Shaping a minibinder against a Thermoprotei flavin reductase

The binder covers a mixed surface of flavin reductase from Thermoprotei, where helices, strands and loops present arginines and lysines alongside leucine and tyrosine side chains. All structures and binding effects described here are computed, and none has been measured.

Target sequence: MELADIFRDVMRRYPTGVTVVTSYLEGAPSGLTVNSFTSISIKPPTIGVFITTGSTGYRAIRSTGLYAVNILKHDQDWIAKRFSLDPPGKRFIDLRWFRSRVLGLPVISDSLAYIEAKVVSEIDIADHTLFVGEVVSAEILNDAEPLVYHMRTYKKV

Starting binder, 65 residues: SNKKIVDKYLIENGPDLEFEDYLVEAINEFMKKKGLPTVDQDKISFKEFLDKYVDIIAEWILEKQ

Modelled complex:
Amino acid sequence: MELADIFRDVMRRYPTGVTVVTSYLEGAPSGLTVNSFTSISIKPPTIGVFITTGSTGYRAIRSTGLYAVNILKHDQDWIAKRFSLDPPGKRFIDLRWFRSRVLGLPVISDSLAYIEAKVVSEIDIADHTLFVGEVVSAEILNDAEPLVYHMRTYKKV
Amino acid sequence: SNKKIVDKYLIENGPDLEFEDYLVEAINEFMKKKGLPTVDQDKISFKEFLDKYVDIIAEWILEKQ
Repeated sequence: MELADIFRDVMRRYPTGVTVVTSYLEGAPSGLTVNSFTSISIKPPTIGVFITTGSTGYRAIRSTGLYAVNILKHDQDWIAKRFSLDPPGKRFIDLRWFRSRVLGLPVISDSLAYIEAKVVSEIDIADHTLFVGEVVSAEILNDAEPLVYHMRTYKKV
Repeated sequence: SNKKIVDKYLIENGPDLEFEDYLVEAINEFMKKKGLPTVDQDKISFKEFLDKYVDIIAEWILEKQ
């Protein structure tokens, strides 16, 4: 078994939340599913997301210097699939979304919560870019269970 | 070429570990609708999957556009 195969198998055992990271590209809403999201610091409030370098999501975040993290709730696996697999220009069609309170970023309606951030650092690591964001606002939108991804399946807590 | 279509799709959608699993599931659904045998993810690497199924993956990509 190649190292890459066993690495995939090991990582599948690590449960993650599921997010959609949103911004704008050429004035249109842009978004992609990201499980590689983390908090970094409380003082100041700081987050990080890992985005494939050169992707549509990478270009959107780099062009605006801004992104929102939409934490998905247990019944939003269809959103996670759409924002992973659908053509970037079709992801927001027939989806309810609104502009975030401070930065005006796309927020997926009925998400569990969202965080808005300004990019303060970009770090290229292998085939991904880490976008370090300083948090400017965050809101809890629902008191519901999160969407969890584990062992190739979407689960709830 | 179909490889070029698939390669462009992969770059634009930013593949990571979760994406690979999502794509195989979607292609299996597409193959099932066409009456074709599905792929067992436990018996094939992602690289082998892309190489072997390049034509049907490209067809699926074009249909979504």

Each design modifies the baseline, the best binder so far. Mutated residues always belong to the binder, and the partners they contact to the target.

The first design changes Ile11 to Gln, Leu23 to Tyr and Ala26 to Ile. Ile11 grazes Gly54 and Ser55, and the other two graze Leu85. The variant is predicted to be a much weaker binder than the baseline. It has no reliable pose, so crowding near the target's Leu85 is only a conjecture.

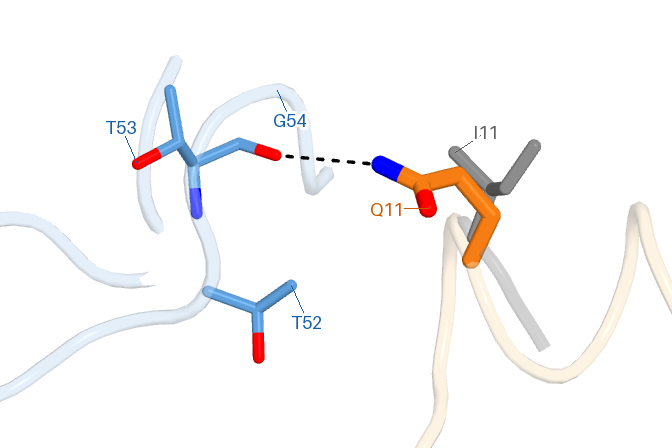
Ile11 to Gln near target Thr52, Thr53 and Gly54, with the old side chain gray, the new orange and target residues blue. Only one of the repeated predictions is pictured each time, with dashes for its possible hydrogen bonds; only those that persist from model to model count as bonds in the text.

The next design changes Asp21 to Tyr, Glu25 to Gln and Ala26 to Val. Asp21 forms salt bridges with Arg12 and Arg152, Glu25 pairs with Lys81, and Ala26 brushes Leu85. With these mutations, the modelled binder plausibly binds far worse. No dependable complex emerges, perhaps because acids facing a basic surface are removed.

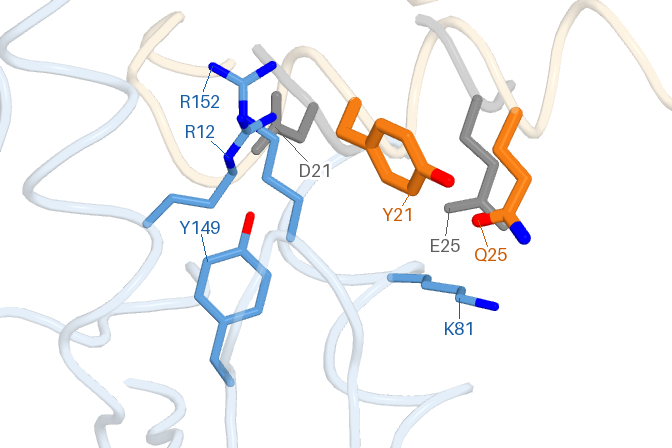
Asp21 to Tyr and Glu25 to Gln, with target Arg12, Lys81, Tyr149 and Arg152.

Ser45 to Ala alters a loop residue that lightly touches Asp5. It seems inconsequential for predicted binding. Alanine keeps the same faint contact, suggesting that the hydroxyl contributes little.

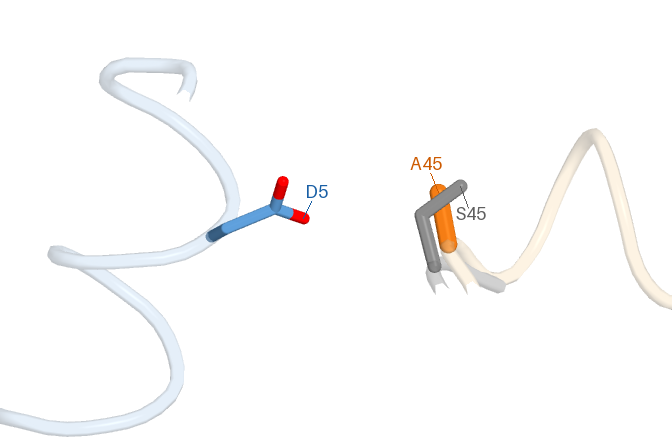
Ser45 to Ala beside target Asp5.

Asn13 to Ala and Asp42 to His replace a hydrogen bond partner of Arg91 and a salt bridge partner of Arg152. The computed effect on binding is a reduction. Ala13 only skims Ser84 and Arg91, and His42 finds no lasting partner. Although the binder's Asp40 now pairs with Arg152, either lost polar interaction could matter.

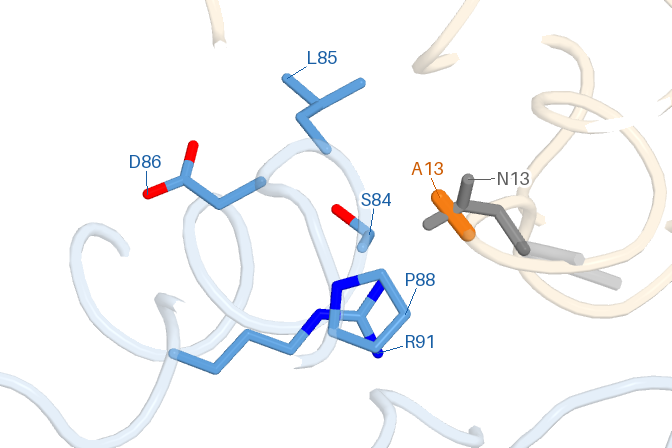
Asn13 to Ala, with target Ser84, Leu85, Asp86 and Arg91.

Gln41 to Glu places a charge on a loop residue lying against Arg152. The expectation is that binding stays about the same. Glutamate keeps the packing and adds a salt bridge, which may be redundant because the binder's Asp21 and Asp42 already engage that arginine.

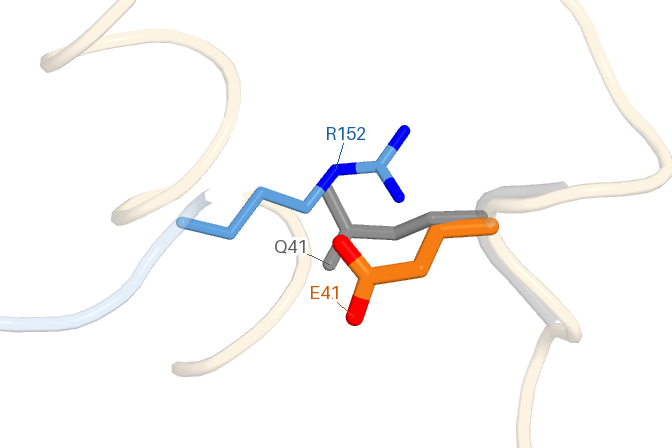
Gln41 to Glu beside target Arg152.

Gly14 to Ala, Tyr22 to Trp and Asp42 to Phe come together. The Gly14 backbone hydrogen bonds to Thr52, Tyr22 nestles among Ser84, Leu85, Tyr149 and Tyr154, and Asp42 pairs with Arg152. There is reason to expect much weaker binding. The pose becomes uncertain; an oversized ring at 22 and the lost acid are possible causes.

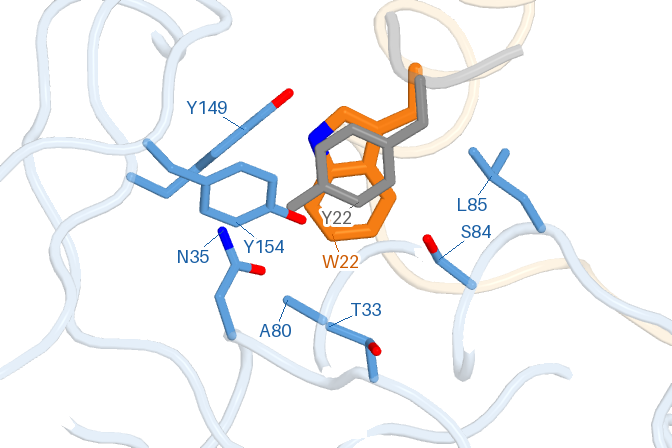
Tyr22 to Trp among target Ser84, Leu85, Tyr149 and Tyr154.

Another design changes Pro15 to Tyr and Glu18 to Leu. Pro15 hardly reaches Thr52 and His128, while Glu18 rests against Asn35 and Tyr149. This variant is a stronger binder in the prediction and becomes the baseline. Tyr15 packs against Thr52 and Asp127, and Leu18 keeps the glutamate's partners. The ring may add useful contact, and leucine may avoid the cost of burying a charge, but their contributions cannot be separated.

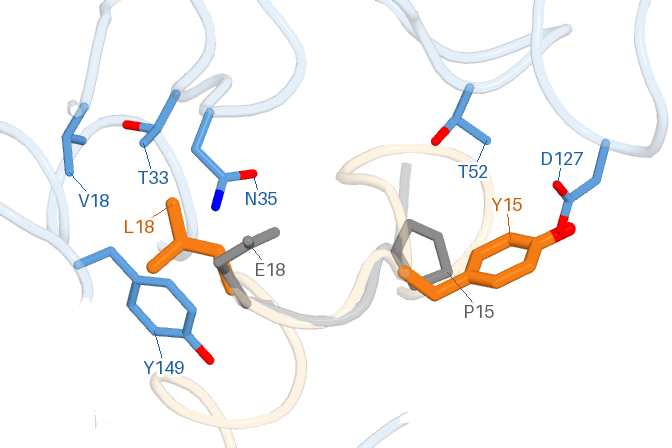
Glu18 to Leu and Pro15 to Tyr, with target Asn35, Thr52, Asp127 and Tyr149.

Glu20 to Asp, Leu23 to Gln and Lys64 to Arg follow. Glu20 pairs with Arg8, Leu23 brushes Leu85, and Lys64 lies along Asp86 and Pro87, bonding to Asp86 and Lys90. So altered, the binder is expected to bind far worse, and the baseline stands. No trustworthy pose explains this. Even with charges preserved, a shorter acid might miss its partner, and losing leucine could loosen the binder's fold.

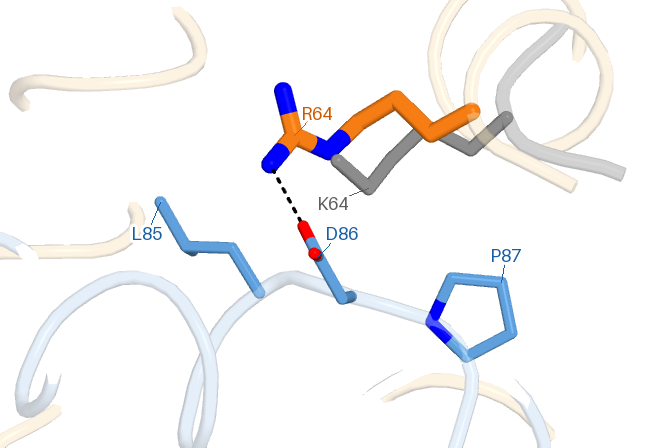
Lys64 to Arg beside target Leu85, Asp86 and Pro87.

The next design changes Ile11 to Gln, Asn13 to Tyr and Asp21 to Gln. Ile11 skims the stretch from Thr52 to Ser55, Asn13 bonds to Arg91, and Asp21 engages Arg12 and Tyr149. The combination appears unfavorable to modelled binding. Gln11 stays peripheral, Tyr13 lies along Leu85 to Pro88, and Gln21 hydrogen bonds to Tyr149 and the Arg152 backbone. These contacts may not repay the lost bonds to the target's Arg91 and Arg12.

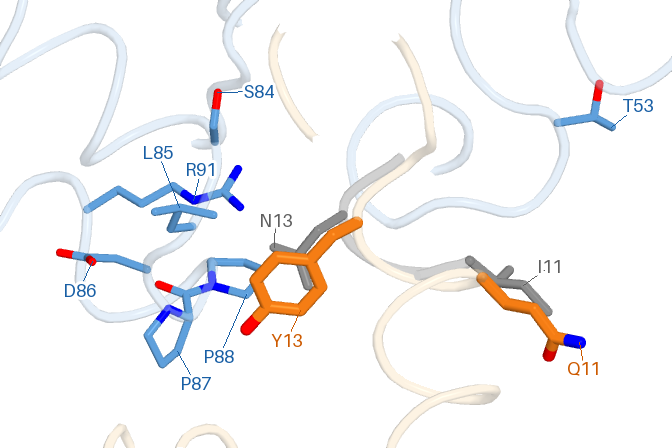
Asn13 to Tyr and Ile11 to Gln, with target Thr53, Leu85 to Pro88, and Arg91.

Ile11 to Met, Glu12 to Arg and Gly14 to Asn are tested together. Ile11 and Gly14 lightly touch the loop around Thr52, and Glu12 shares a backbone hydrogen bond with Thr56. The predicted effect is neutral. Asn14 packs against Leu32 and bonds to Thr33 and Thr52, while the binder's Met11 stays marginal and its Arg12 loses the backbone bond. Gains and losses may cancel.

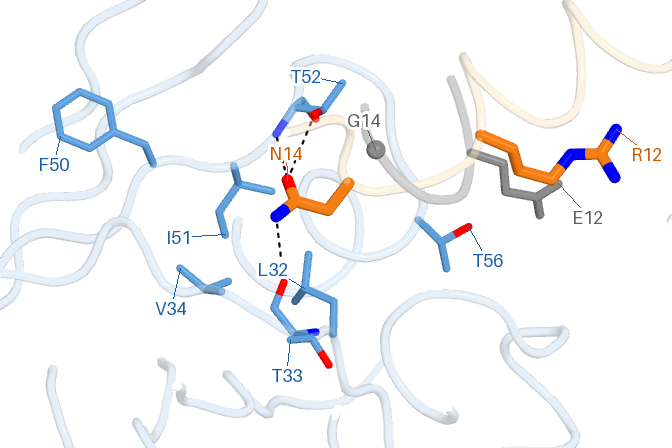
Gly14 to Asn and Glu12 to Arg, with target Leu32, Thr33, Thr52 and Thr56.

Leu17 to Ile reshapes a side chain packed against the target's Arg8, Met11, Arg12 and Tyr149. Binding is expected to remain essentially unchanged. Isoleucine gives up Tyr149 but keeps the rest, so either aliphatic shape seems adequate against this target helix.

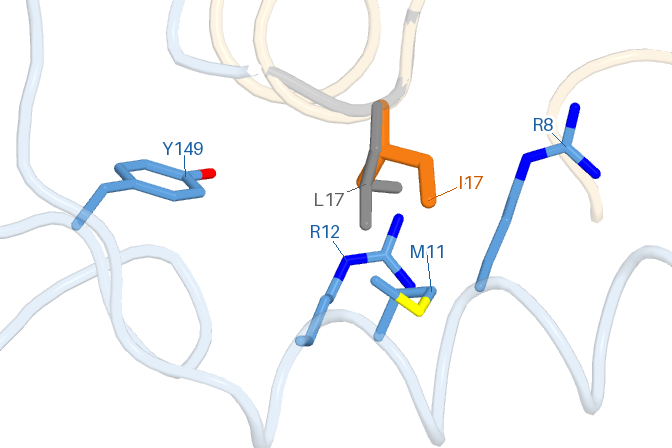
Leu17 to Ile against target Arg8, Met11, Arg12 and Tyr149.

Leu18 to Phe and Glu20 to Arg alter the packing against Asn35 and Tyr149 and the salt bridge to Arg8. The model gives reason to expect weaker binding. Phe18 retains its neighbors, but Arg20 has no stable contact, and the binder's Glu25 lets go of Lys81. Reversing a charge that faces arginine is a likely cost, though the larger ring may contribute.

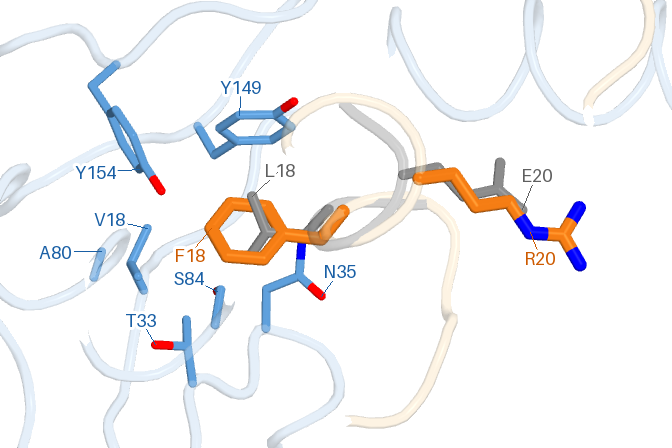
Leu18 to Phe and Glu20 to Arg, with target Val18, Asn35, Tyr149 and Tyr154.

Tyr9 to Phe, Ile11 to Val and Asp21 to Gly each trim a side chain. Tyr9 hydrogen bonds to the Leu85 backbone, Ile11 grazes the Thr52 loop, and Asp21 holds Arg12 and Tyr149. The variant is computed to be a weaker binder. All three replacements make only faint contact. The missing hydroxyl and acid could each matter, and glycine may also destabilize the binder's second helix.

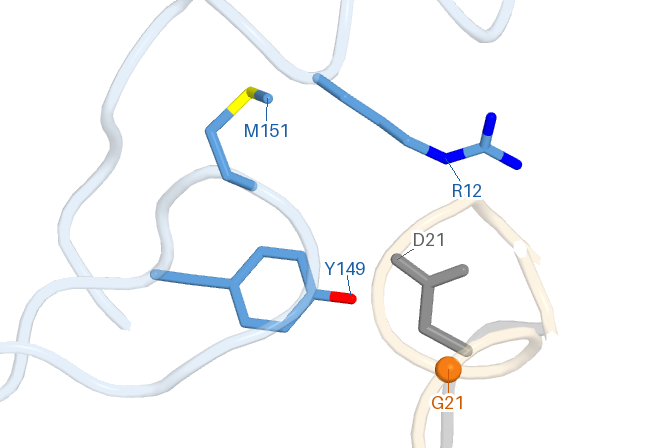
Asp21 to Gly, with target Arg12, Tyr149 and Met151.

Asn13 to Gln lengthens the amide that bonds to Arg91. With it, the modelled binder plausibly binds better, and this design becomes the baseline. Gln13 instead hydrogen bonds to the backbone of Ser84, Leu85 and Asp86. Here a single mutation accounts for the gain, probably because the added methylene brings the amide within reach of that backbone, bonding that neither alanine nor tyrosine supplied.

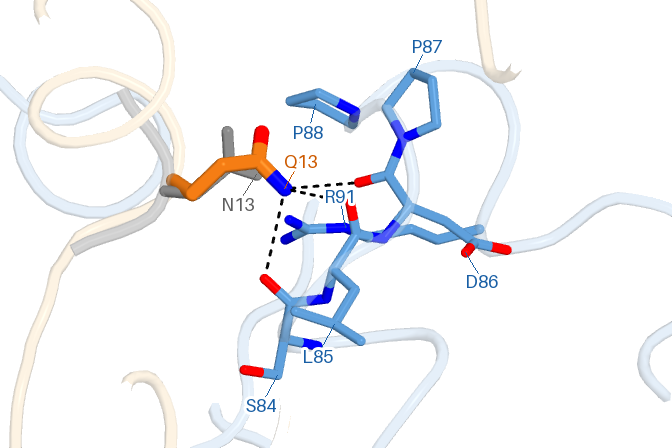
Asn13 to Gln, with target Ser84, Leu85, Asp86 and Arg91.

The next design changes Ile11 to Leu, Phe19 to Met and Tyr22 to Leu. Ile11 skims the Thr52 loop, Phe19 rests on Leu85, and Tyr22 contacts Ala80, Lys81, Ser84 and Leu85. The set seems favorable to predicted binding and is carried forward. Leu11 and Met19 touch only lightly, Leu22 packs against Leu85, and the binder's Glu29 replaces Glu25 as the partner of Lys81. Smaller side chains may seat the helix better, but the contacts do not clearly explain the gain.

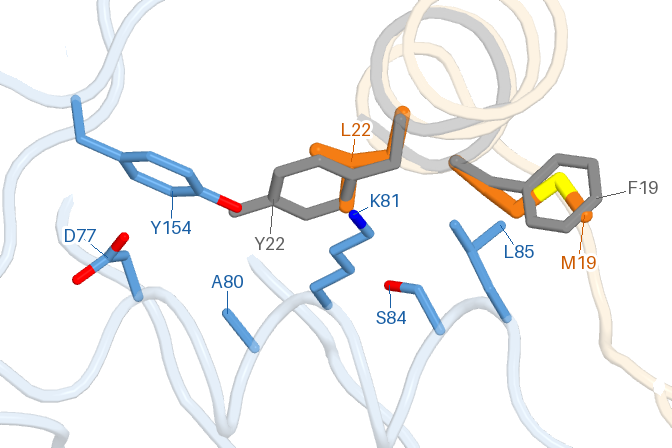
Tyr22 to Leu and Phe19 to Met, with target Ala80, Lys81, Ser84 and Leu85.

Leu11 to Glu and Glu20 to His replace a light contact with the Thr52 loop and the salt bridge to Arg8. The computed effect is a large reduction in binding. Glu11 remains marginal, His20 packs and hydrogen bonds with Arg8, and the binder's Asp21 loses its bridge to Arg152. Histidine may be a poor substitute for an acid, though the new charge at 11 could also be responsible.

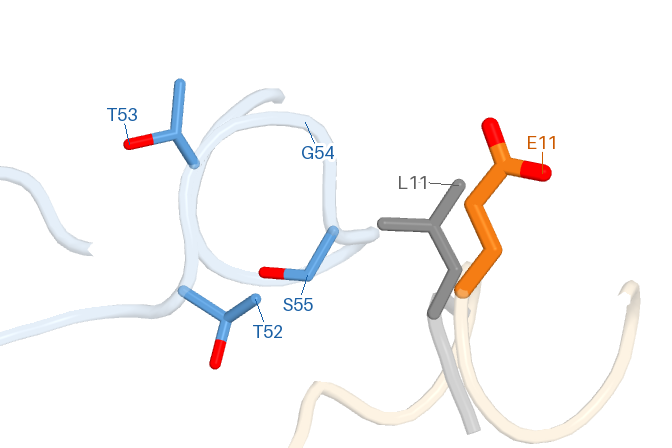
Leu11 to Glu beside target Thr52, Thr53, Gly54 and Ser55.

Tyr9 to Trp and Leu18 to Val alter the hydrogen bond to the Leu85 backbone and the packing against Asn35 and Tyr149. The prediction leaves binding about unchanged, and the baseline is retained. Trp9 packs against Leu85, perhaps offsetting the lost bond, and Val18 keeps the leucine's partners.

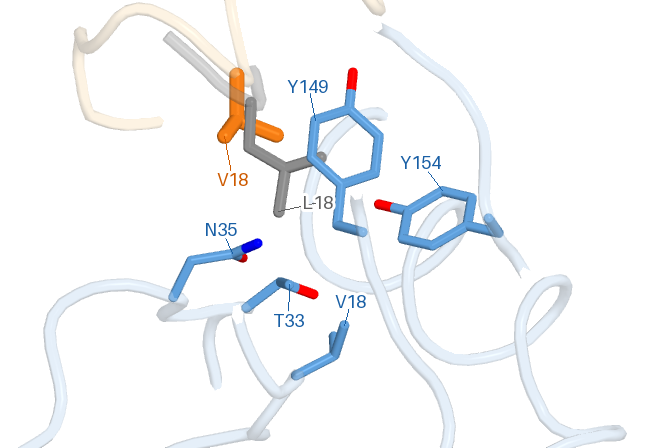
Leu18 to Val, with target Val18, Thr33, Asn35 and Tyr149.

The best design overall carries Ile11 to Leu, Asn13 to Gln, Pro15 to Tyr, Glu18 to Leu, Phe19 to Met and Tyr22 to Leu. It is predicted to bind far better than the starting binder, with a confidently modelled interface.

Its sequence: SNKKIVDKYLLEQGYDLLMEDLLVEAINEFMKKKGLPTVDQDKISFKEFLDKYVDIIAEWILEKQ

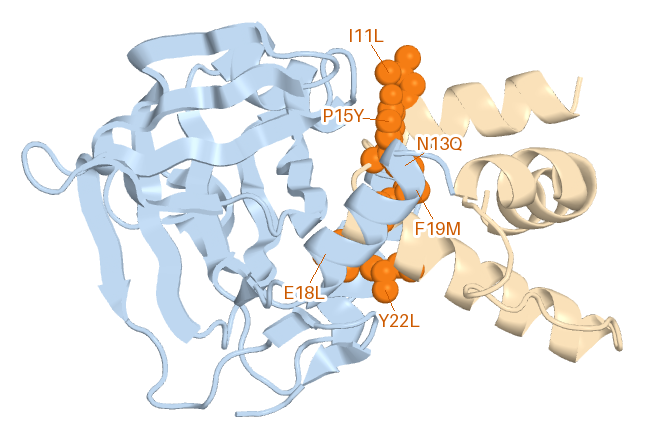
The final complex, with the target pale blue, the binder pale orange and side chains that differ from the start as orange spheres.

The predictions favor a binder with aliphatic packing flanked by acids. Leucine or isoleucine at binder position 17 suits the target's Arg8, Met11 and Arg12, and leucine or valine at 18 suits Asn35 and Tyr149. The binder's Leu22, Leu23 and Trp60 gather around the target's Leu85. The best supported single choice is glutamine at 13, bonding to the target backbone from Ser84 to Asp86, while tyrosine at 15 lies by Thr52 and Lys64 pairs with Asp86.

The binder's Glu20, Asp21 and Asp42 answer the target's Arg8, Arg12 and Arg152. Every design replacing one of them is predicted to bind worse, although each carries other mutations too, and an extra acid at 41 brings no clear gain. With the same caveat, the predictions discourage glutamine or glutamate at 11, tryptophan at 22, and replacing Leu23 or enlarging Ala26.